A glutamate on one of the target's helices stands out in this site, with a loop of the binder hydrogen bonding to it through both backbone and side chains. The target is a Bet v I/Major latex protein domain-containing protein from Malvaceae, and the binder is a 66-residue minibinder. All structures and binding effects here are computational predictions, with no experimental measurement behind them.

Target sequence: MSILTGKLEGELEVSASAEKFYEVVCNKPTLLSTVVCPDLIPACDLLDGQWGILGSITQWTYVLGGEAKVAKMILESADSTNNSVTYRVLEGDLMLQFSLFSAKFTITPKEVGSLVSLTLDYIKLGLGVDPPQAMLELAIQVFKLLDAYLINQA

Starting binder: QRTEYEVPSLNPGVRLRVIESDEADEELVEAGRRKFRRFLEDKYRRLVAAGDAEGAANIAALLAKA

In silico complex, binder last:
């Protein structure tokens, strides 16, 4: 019996507006590596296309367990009306464990603040591969730090 | 078969949910490959039409590996 296809979901309540999260994650992700959380995201580089434009390719350097890792991703969807972004991994350390890996972020306005919904969709390369909880935990930490940055910005 | 369960998060106040299935492994893999390849082919054609030779070459390289 093989359990190879999976989805890992998480939700996080935040204080900043949904539009501000979407603007950074989709259009200005270099703020994460230069200001917000360089210890978690040391670099974010545009390899092809334009920031925030469908089909653009970016390379993300991120830290798990004290080790820097790399993912080259394509912006697979960007919906500013619903503040939803999907990045699909093309190459990098995740492709050693997964044949498919994509990350979706949807930020929904609330009466006060917002709700961040995070989804990782994946297909494992083998039965010994665990669900990518460390990646989701990293994303949650990034959104927490981004929230703190956005709130303290005057 | 399909399994769903929660796992504790290292981040306080956060709940994580895992949903895994073995019944869609072959068809889901092939469907995902077809959708992604079609997306890349469309991107390639648009880059060529716009005269962006470097962008088109990058997408062509991804298509060759897909």
């Amino acid at each position: 019996m093989s359990i190879l296809t999976g989805k890992l979901e998480g939700e996080l309540e935040v204080s900043a507006s949904a539009e501000k999260f979407y603007e950074v994650v989709c259009n200005k992700p270099t703020l994460l590596s230069t200001v917000v959380c360089p210890d978690l995201i040391p670099a974010c580089d545009l390899l092809d296309g334009q920031w925030g434009i469908l089909g653009s390719i970016t390379q993300w350097t991120y830290v798990l367990g004290g080790e820097a890792k790399v993912a080259k991703m394509i912006l697979e969807s960007a919906d500013s009306t619903n503040n939803s972004v999907t990045y699909r991994v093309l190459e990098g350390d995740l492709m050693l464990q997964f044949s498919l890996f994509s990350a979706k972020f949807t930020i929904t306005p609330k009466e006060v603040g917002s709700l961040v919904s995070l989804t990782l969709d994946y297909i494992k390369l083998g039965l010994g591969v665990d669900p990518p909880q460390a990646m989701l935990e990293l994303a949650i930490q990034v959104f927490k730090l981004l929230d703190a940055y956005l709130i303290n910005q005057a | 078969q399909r399994t769903e369960y929660e796992v504790p998060s290292l981040n306080p106040g956060v709940r994580l949910r895992v949903i895994e299935s073995d019944e869609a492994d072959e068809e889901l893999v092939e469907a995902g490959r077809r959708k992604f390849r079609r997306f890349l082919e469309d991107k390639y054609r648009r880059l060529v039409a716009a005269g962006d030779a470097e962008g088109a070459a990058n997408i062509a390289a991804l298509l060759a590996k897909a």

That glutamate is the target's Glu137. Next to the loop that holds it, the binder's second strand pairs with the target strand bearing Thr5, Lys7 and Glu9, while its first helix lies across the target's Leu54, Ile74 and Arg88. Each mutant carries one substitution and is compared with the template, the best design so far.

Our read on Phe36 to Tyr, in the binder's first helix, is that predicted affinity hardly changes. Phenylalanine rests against the target's Ile74, Arg88 and Leu90, whereas tyrosine finds no lasting partner. The contacts do not explain why that loss costs so little.

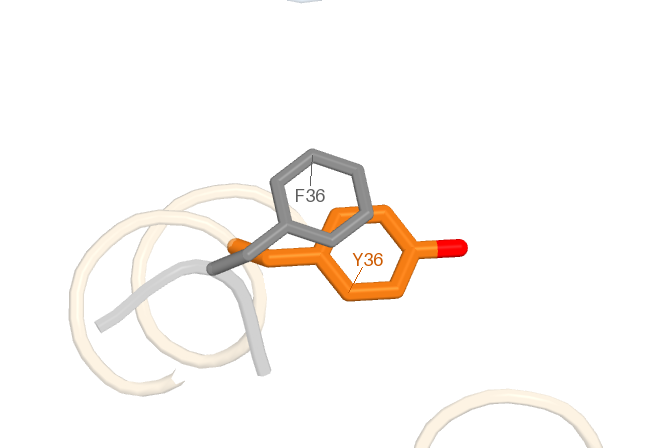
Phe36 to Tyr, with the old binder overlaid on the new pose, the old side chain gray and the new one orange; target residues, blue in these close-ups, are too distant to appear. Here and below, any dashes link polar atoms that lie close in one sampled model; the text goes by what most predictions agree on, which may be fewer bonds.

The Val18 to Lys mutant is predicted to bind more weakly than the template. Valine, on the pairing strand, sits against the target's Pro131. The mutant yields no reliable pose, so we can only infer that a long, charged side chain suits this nonpolar spot poorly.

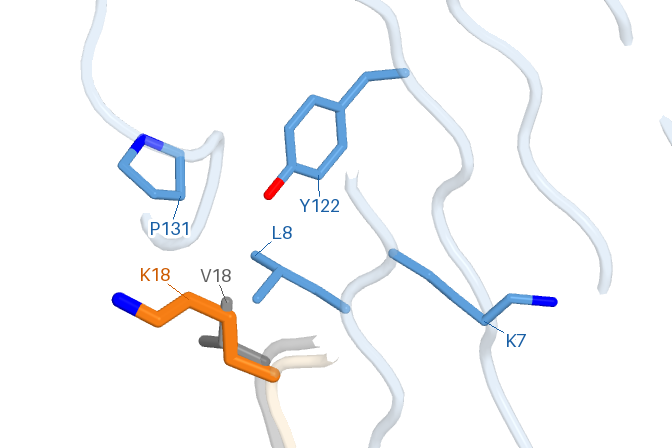
Val18 to Lys, with the target's Lys7, Leu8, Tyr122 and Pro131.

Per the model, Phe36 to Leu probably leaves recognition of the target intact. Leucine meets the same target residues, Ile74, Arg88 and Leu90, and the binder's Lys43 picks up a salt bridge to the target's Asp48. An aromatic ring seems dispensable here.

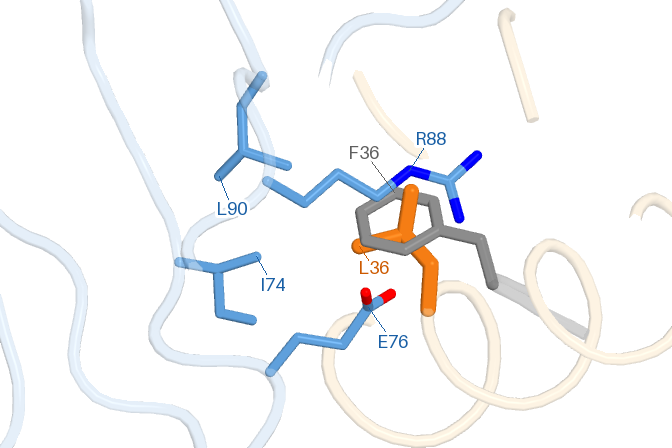
Phe36 to Leu, with the target's Ile74, Glu76, Arg88 and Leu90.

For Asn11 to Phe, the takeaway is that predicted binding improves. This loop position gives up its hydrogen bond to the target's Glu137, keeps touching Ile140 and Lys144, and now reaches Gln141. The larger side chain plausibly covers more of the target helix. The binder's Lys43 again pairs with the target's Asp48. This mutant becomes the template.

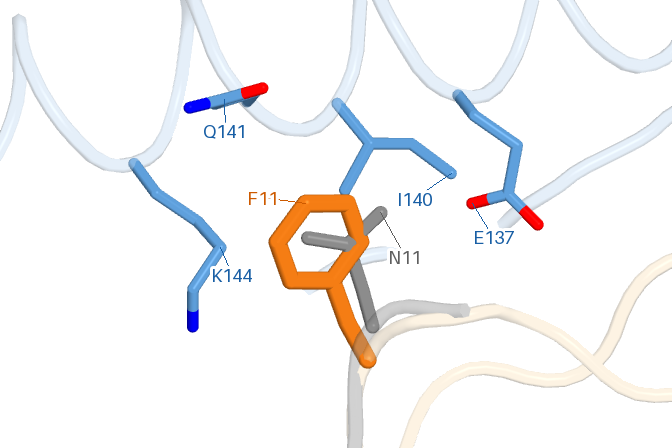
Asn11 to Phe, with the target's Glu137, Ile140, Gln141 and Lys144.

Taken on its own, Glu23 to Tyr appears neutral for computed binding. The glutamate, in the loop after the pairing strand, has no stable target contact, and tyrosine only grazes the target's Ile3. The binder's Glu26 and Val29 also settle against Ile3, without evident benefit.

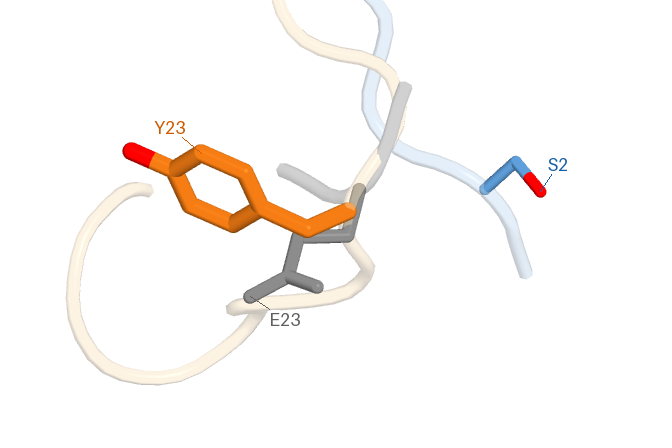
Glu23 to Tyr, with the target's Ser2.

The modeled complex suggests that Asp22 to Glu leaves binding much as it is. Aspartate brushes the target's Ser2 and Ile3, while the longer glutamate leans on Leu4. The charge is conserved, and one peripheral contact seems as good as another.

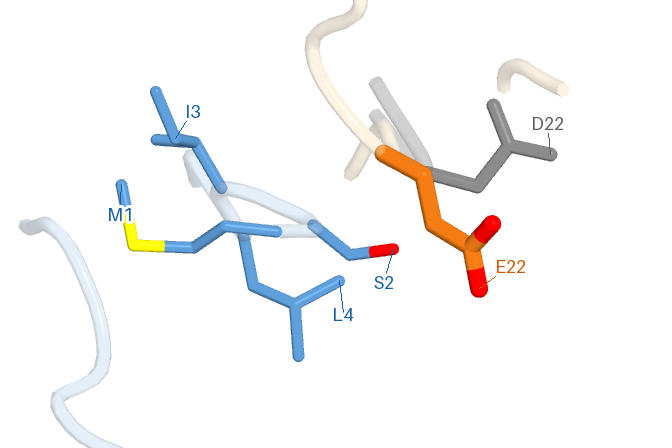
Asp22 to Glu, with the target's Met1, Ser2, Ile3 and Leu4.

Our read on Lys43 to Ile is a large predicted gain in affinity. Lysine, in the first helix, forms a salt bridge with the target's Asp48 and a hydrogen bond to the Gly55 backbone. Isoleucine forfeits both and nestles against Leu54 and Gly55. Exposed salt bridges compete with water, so a compact nonpolar contact may be worth more. Other contacts shift too, including a hydrogen bond from the binder's Asn58 to the target's Asp48, so the gain may not be wholly local. Ile43 joins the template.

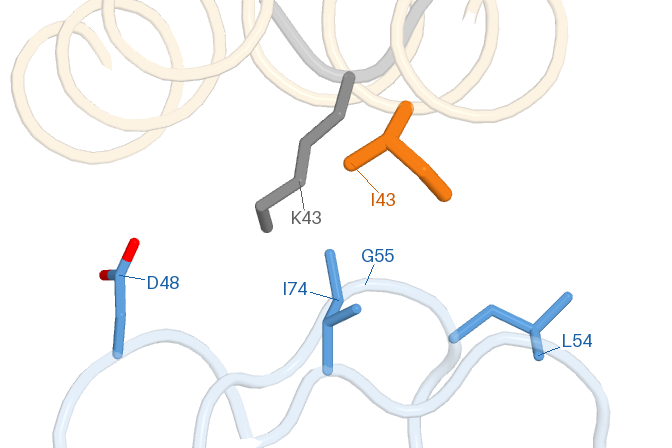
Lys43 to Ile, with the target's Asp48, Leu54, Gly55 and Ile74.

The Phe39 to Tyr mutant is predicted to bind far more weakly than the template. Phenylalanine, a helical turn from Ile43, touches the target's Ile74 and Glu76. Tyrosine retains only Glu76, and the binder's Phe36 also loses Ile74, although Ile43 now reaches it. The added hydroxyl may be hard to accommodate in this patch.

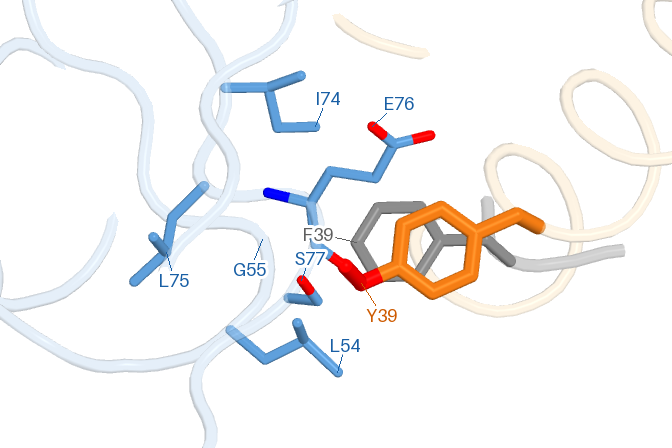
Phe39 to Tyr, with the target's Leu54, Gly55, Ile74 and Glu76 among its neighbors.

Per the model, Arg17 to Phe probably has little effect on recognition. The salt bridge to the target's Glu9 disappears, but the backbone hydrogen bond to that residue survives. Strand pairing, which uses main-chain atoms, seems to be what counts at this position.

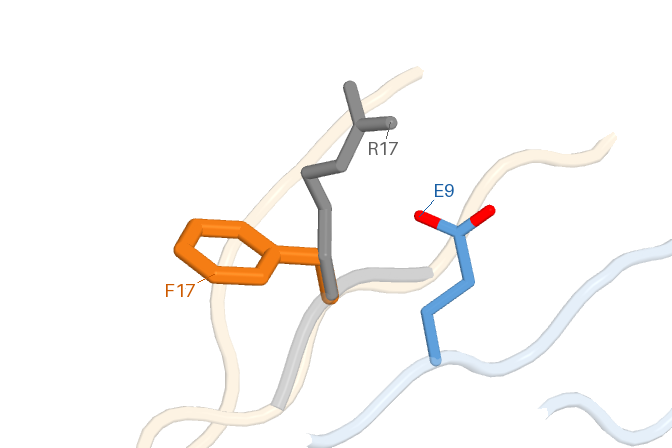
Arg17 to Phe, with the target's Glu9.

With Ser21 to Asp, the takeaway is better predicted binding. Both residues, at the end of the pairing strand, make the same backbone hydrogen bond with the target's Thr5, so the contacts leave the gain unexplained. Asp21 is carried forward alongside Phe11 and Ile43.

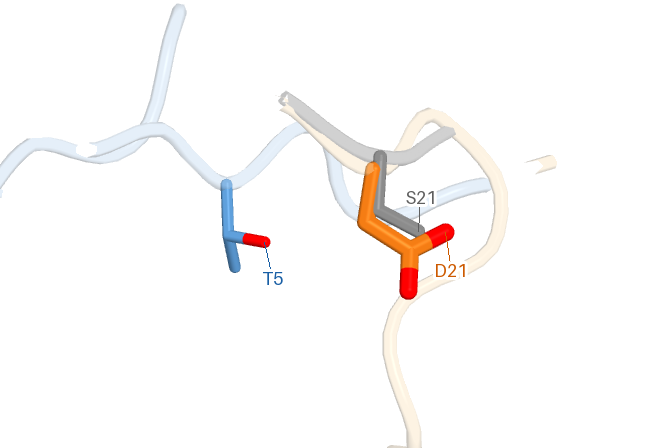
Ser21 to Asp, with the target's Thr5.

By itself, Phe39 to Arg appears to disfavor binding strongly in the model. Arginine gains a salt bridge with the target's Glu76, yet both it and the binder's Phe36 lose touch with Ile74. Tyrosine shows the same losses, suggesting that nonpolar cover over Ile74 matters more than a polar partner for Glu76.

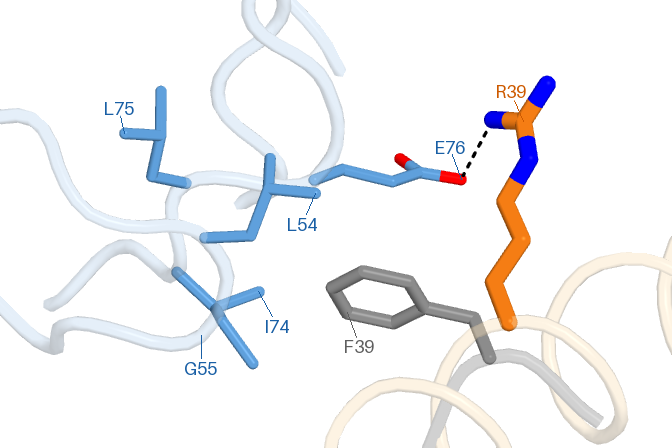
Phe39 to Arg, with the target's Leu54, Gly55, Ile74, Leu75 and Glu76.

The modeled complex suggests that Arg46 to Tyr makes no real difference to binding. Neither side chain, farther along the first helix, engages the target steadily, so the change in chemistry has little to act on.

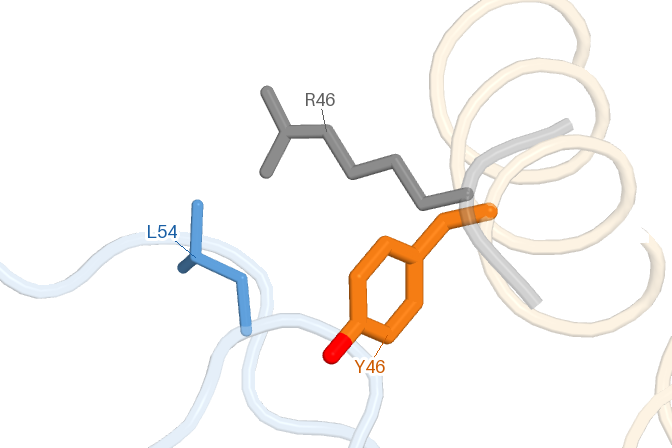
Arg46 to Tyr, with the target's Leu54.

Our read on Phe36 to Lys is a large predicted loss in affinity. In the template, phenylalanine contacts the target's Ile74, Glu76 and Arg88. Lysine ends up by Leu96 and Leu125 instead, and the binder's Ala24 and Glu26 let go of the target's N-terminal end. Since uncharged tyrosine and leucine are tolerated on the starting design, a positive charge near the target's Arg88 may be what displaces the helix.

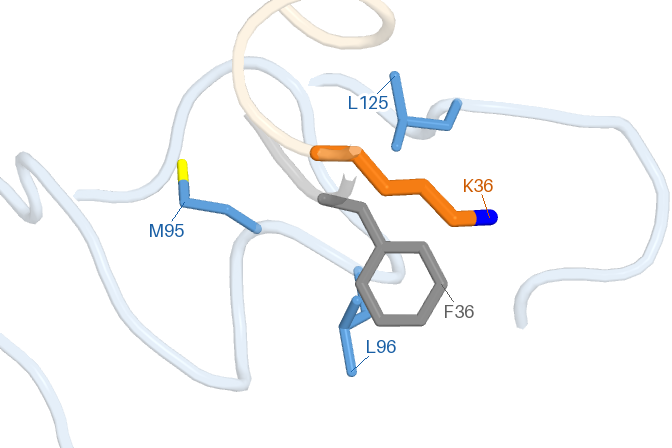
Phe36 to Lys, with the old binder overlaid on the new pose and the target's Met95, Leu96 and Leu125 drawn.

The Glu26 to Tyr mutant is expected to bind on par with the template. Both side chains, near the start of the first helix, lie against the target's Ile3, and the ring finds no additional partner.

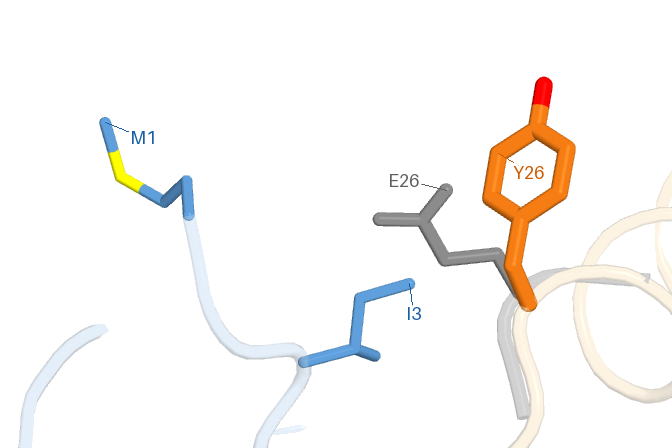
Glu26 to Tyr, with the target's Met1 and Ile3.

Per the model, Glu20 to Asp probably impairs recognition severely. From the pairing strand, glutamate lies against the target's Gly6 and Tyr122, hydrogen bonds to Tyr122 and forms a salt bridge with Lys124. Aspartate loses all of this and touches only Ile3. With the same charge but one methylene fewer, it apparently cannot reach those partners.

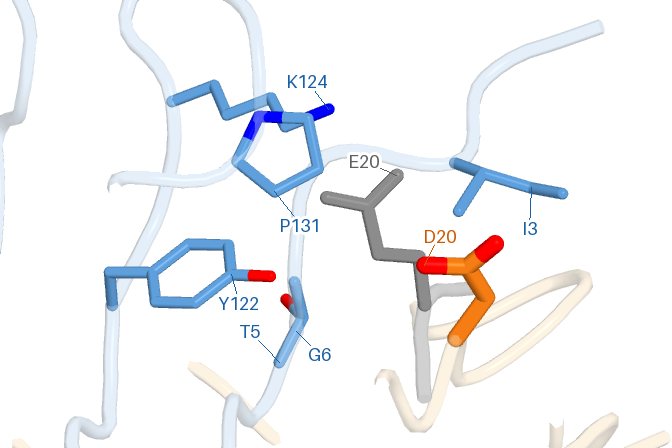
Glu20 to Asp, with the target's Ile3, Gly6, Tyr122 and Lys124 among its neighbors.

For Phe11 to Glu, the takeaway is that predicted binding holds steady. Glutamate stays against the target's Ile140 and Lys144, adding a hydrogen bond to Gln141 and a salt bridge to Lys144. These polar bonds may make up for the missing ring. Both residues reach Gln141, which the original asparagine does not. The template keeps Phe11.

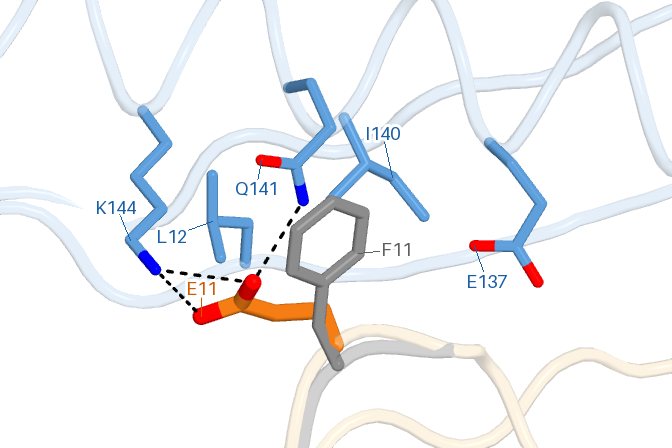
Phe11 to Glu, with the target's Glu137, Ile140, Gln141 and Lys144 among its neighbors.

Taken alone, Ala24 to His appears to weaken computed binding sharply. Alanine, in the loop before the first helix, fits against the target's Ile3 and Thr5 and makes a backbone hydrogen bond with Ile3. Histidine keeps touching both but loses that bond, perhaps because its bulk holds the main chains apart.

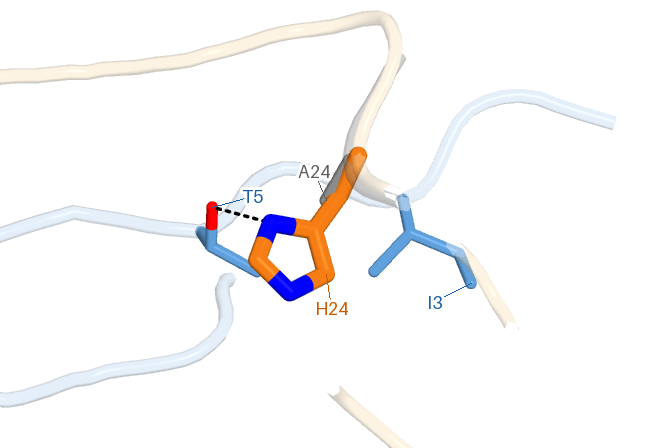
Ala24 to His, with the target's Ile3 and Thr5.

The modeled complex suggests that Ser9 to Glu loosens binding greatly. The binder's serine hydrogen bonds to the target's Glu137, whereas glutamate has no steady partner and probably repels that like charge. The damage spreads, as the binder's Pro8 and Leu10 lose their backbone hydrogen bonds to the target's Gln133 and Glu137, respectively.

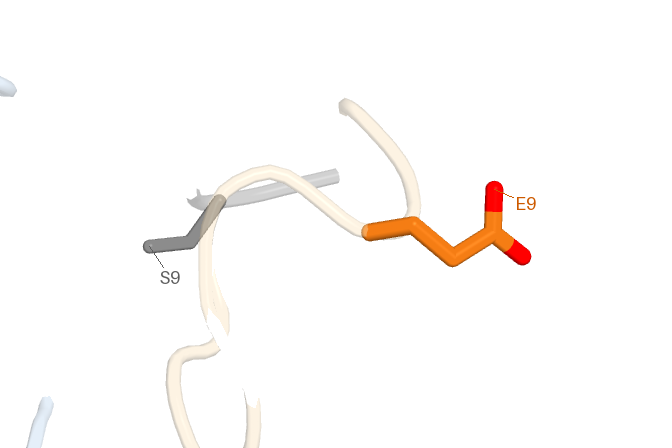
Ser9 to Glu, with the old binder overlaid on the new pose and no target residue near enough to draw.

The best design overall combines Asn11 to Phe, Ser21 to Asp and Lys43 to Ile. It is predicted to bind far better than the starting design, with a confidently modeled interface.

Final binder: QRTEYEVPSLFPGVRLRVIEDDEADEELVEAGRRKFRRFLEDIYRRLVAAGDAEGAANIAALLAKA

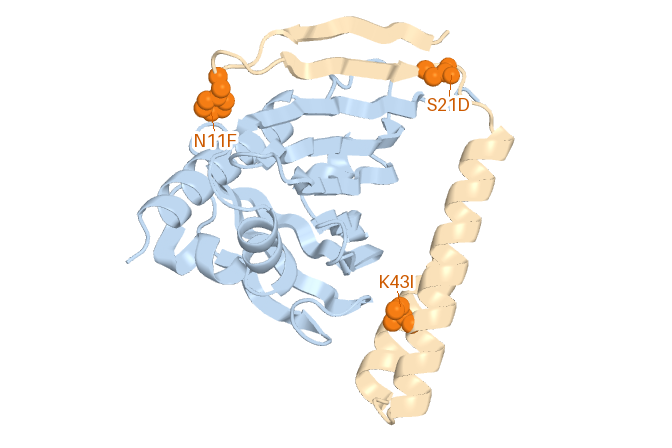
The whole final complex, with the target pale blue, the binder pale orange and the side chains that differ from the start shown as orange spheres.

Along the target's helix, the predictions favor a small hydrogen-bonding side chain at binder position 9, facing the target's Glu137, and a residue at position 11 that spans Ile140, Gln141 and Lys144, either phenylalanine or glutamate. Along the paired strand, they favor intact backbone hydrogen bonds, nonpolar valine at 18, a full-length glutamate at 20 for the target's Tyr122 and Lys124, aspartate at 21 and a small residue at 24 in the following loop. In the binder's first helix, they favor an uncharged side chain at 36, phenylalanine at 39 over the target's Ile74, and isoleucine at 43 against Leu54 and Gly55.

Binder positions 17, 22, 23, 26 and 46 are indifferent to the substitutions tried. The predictions argue against negative charge at 9, lysine at 18 or 36, a shortened side chain at 20, bulk at 24, and a polar or charged tip at 39, even one that gains a salt bridge.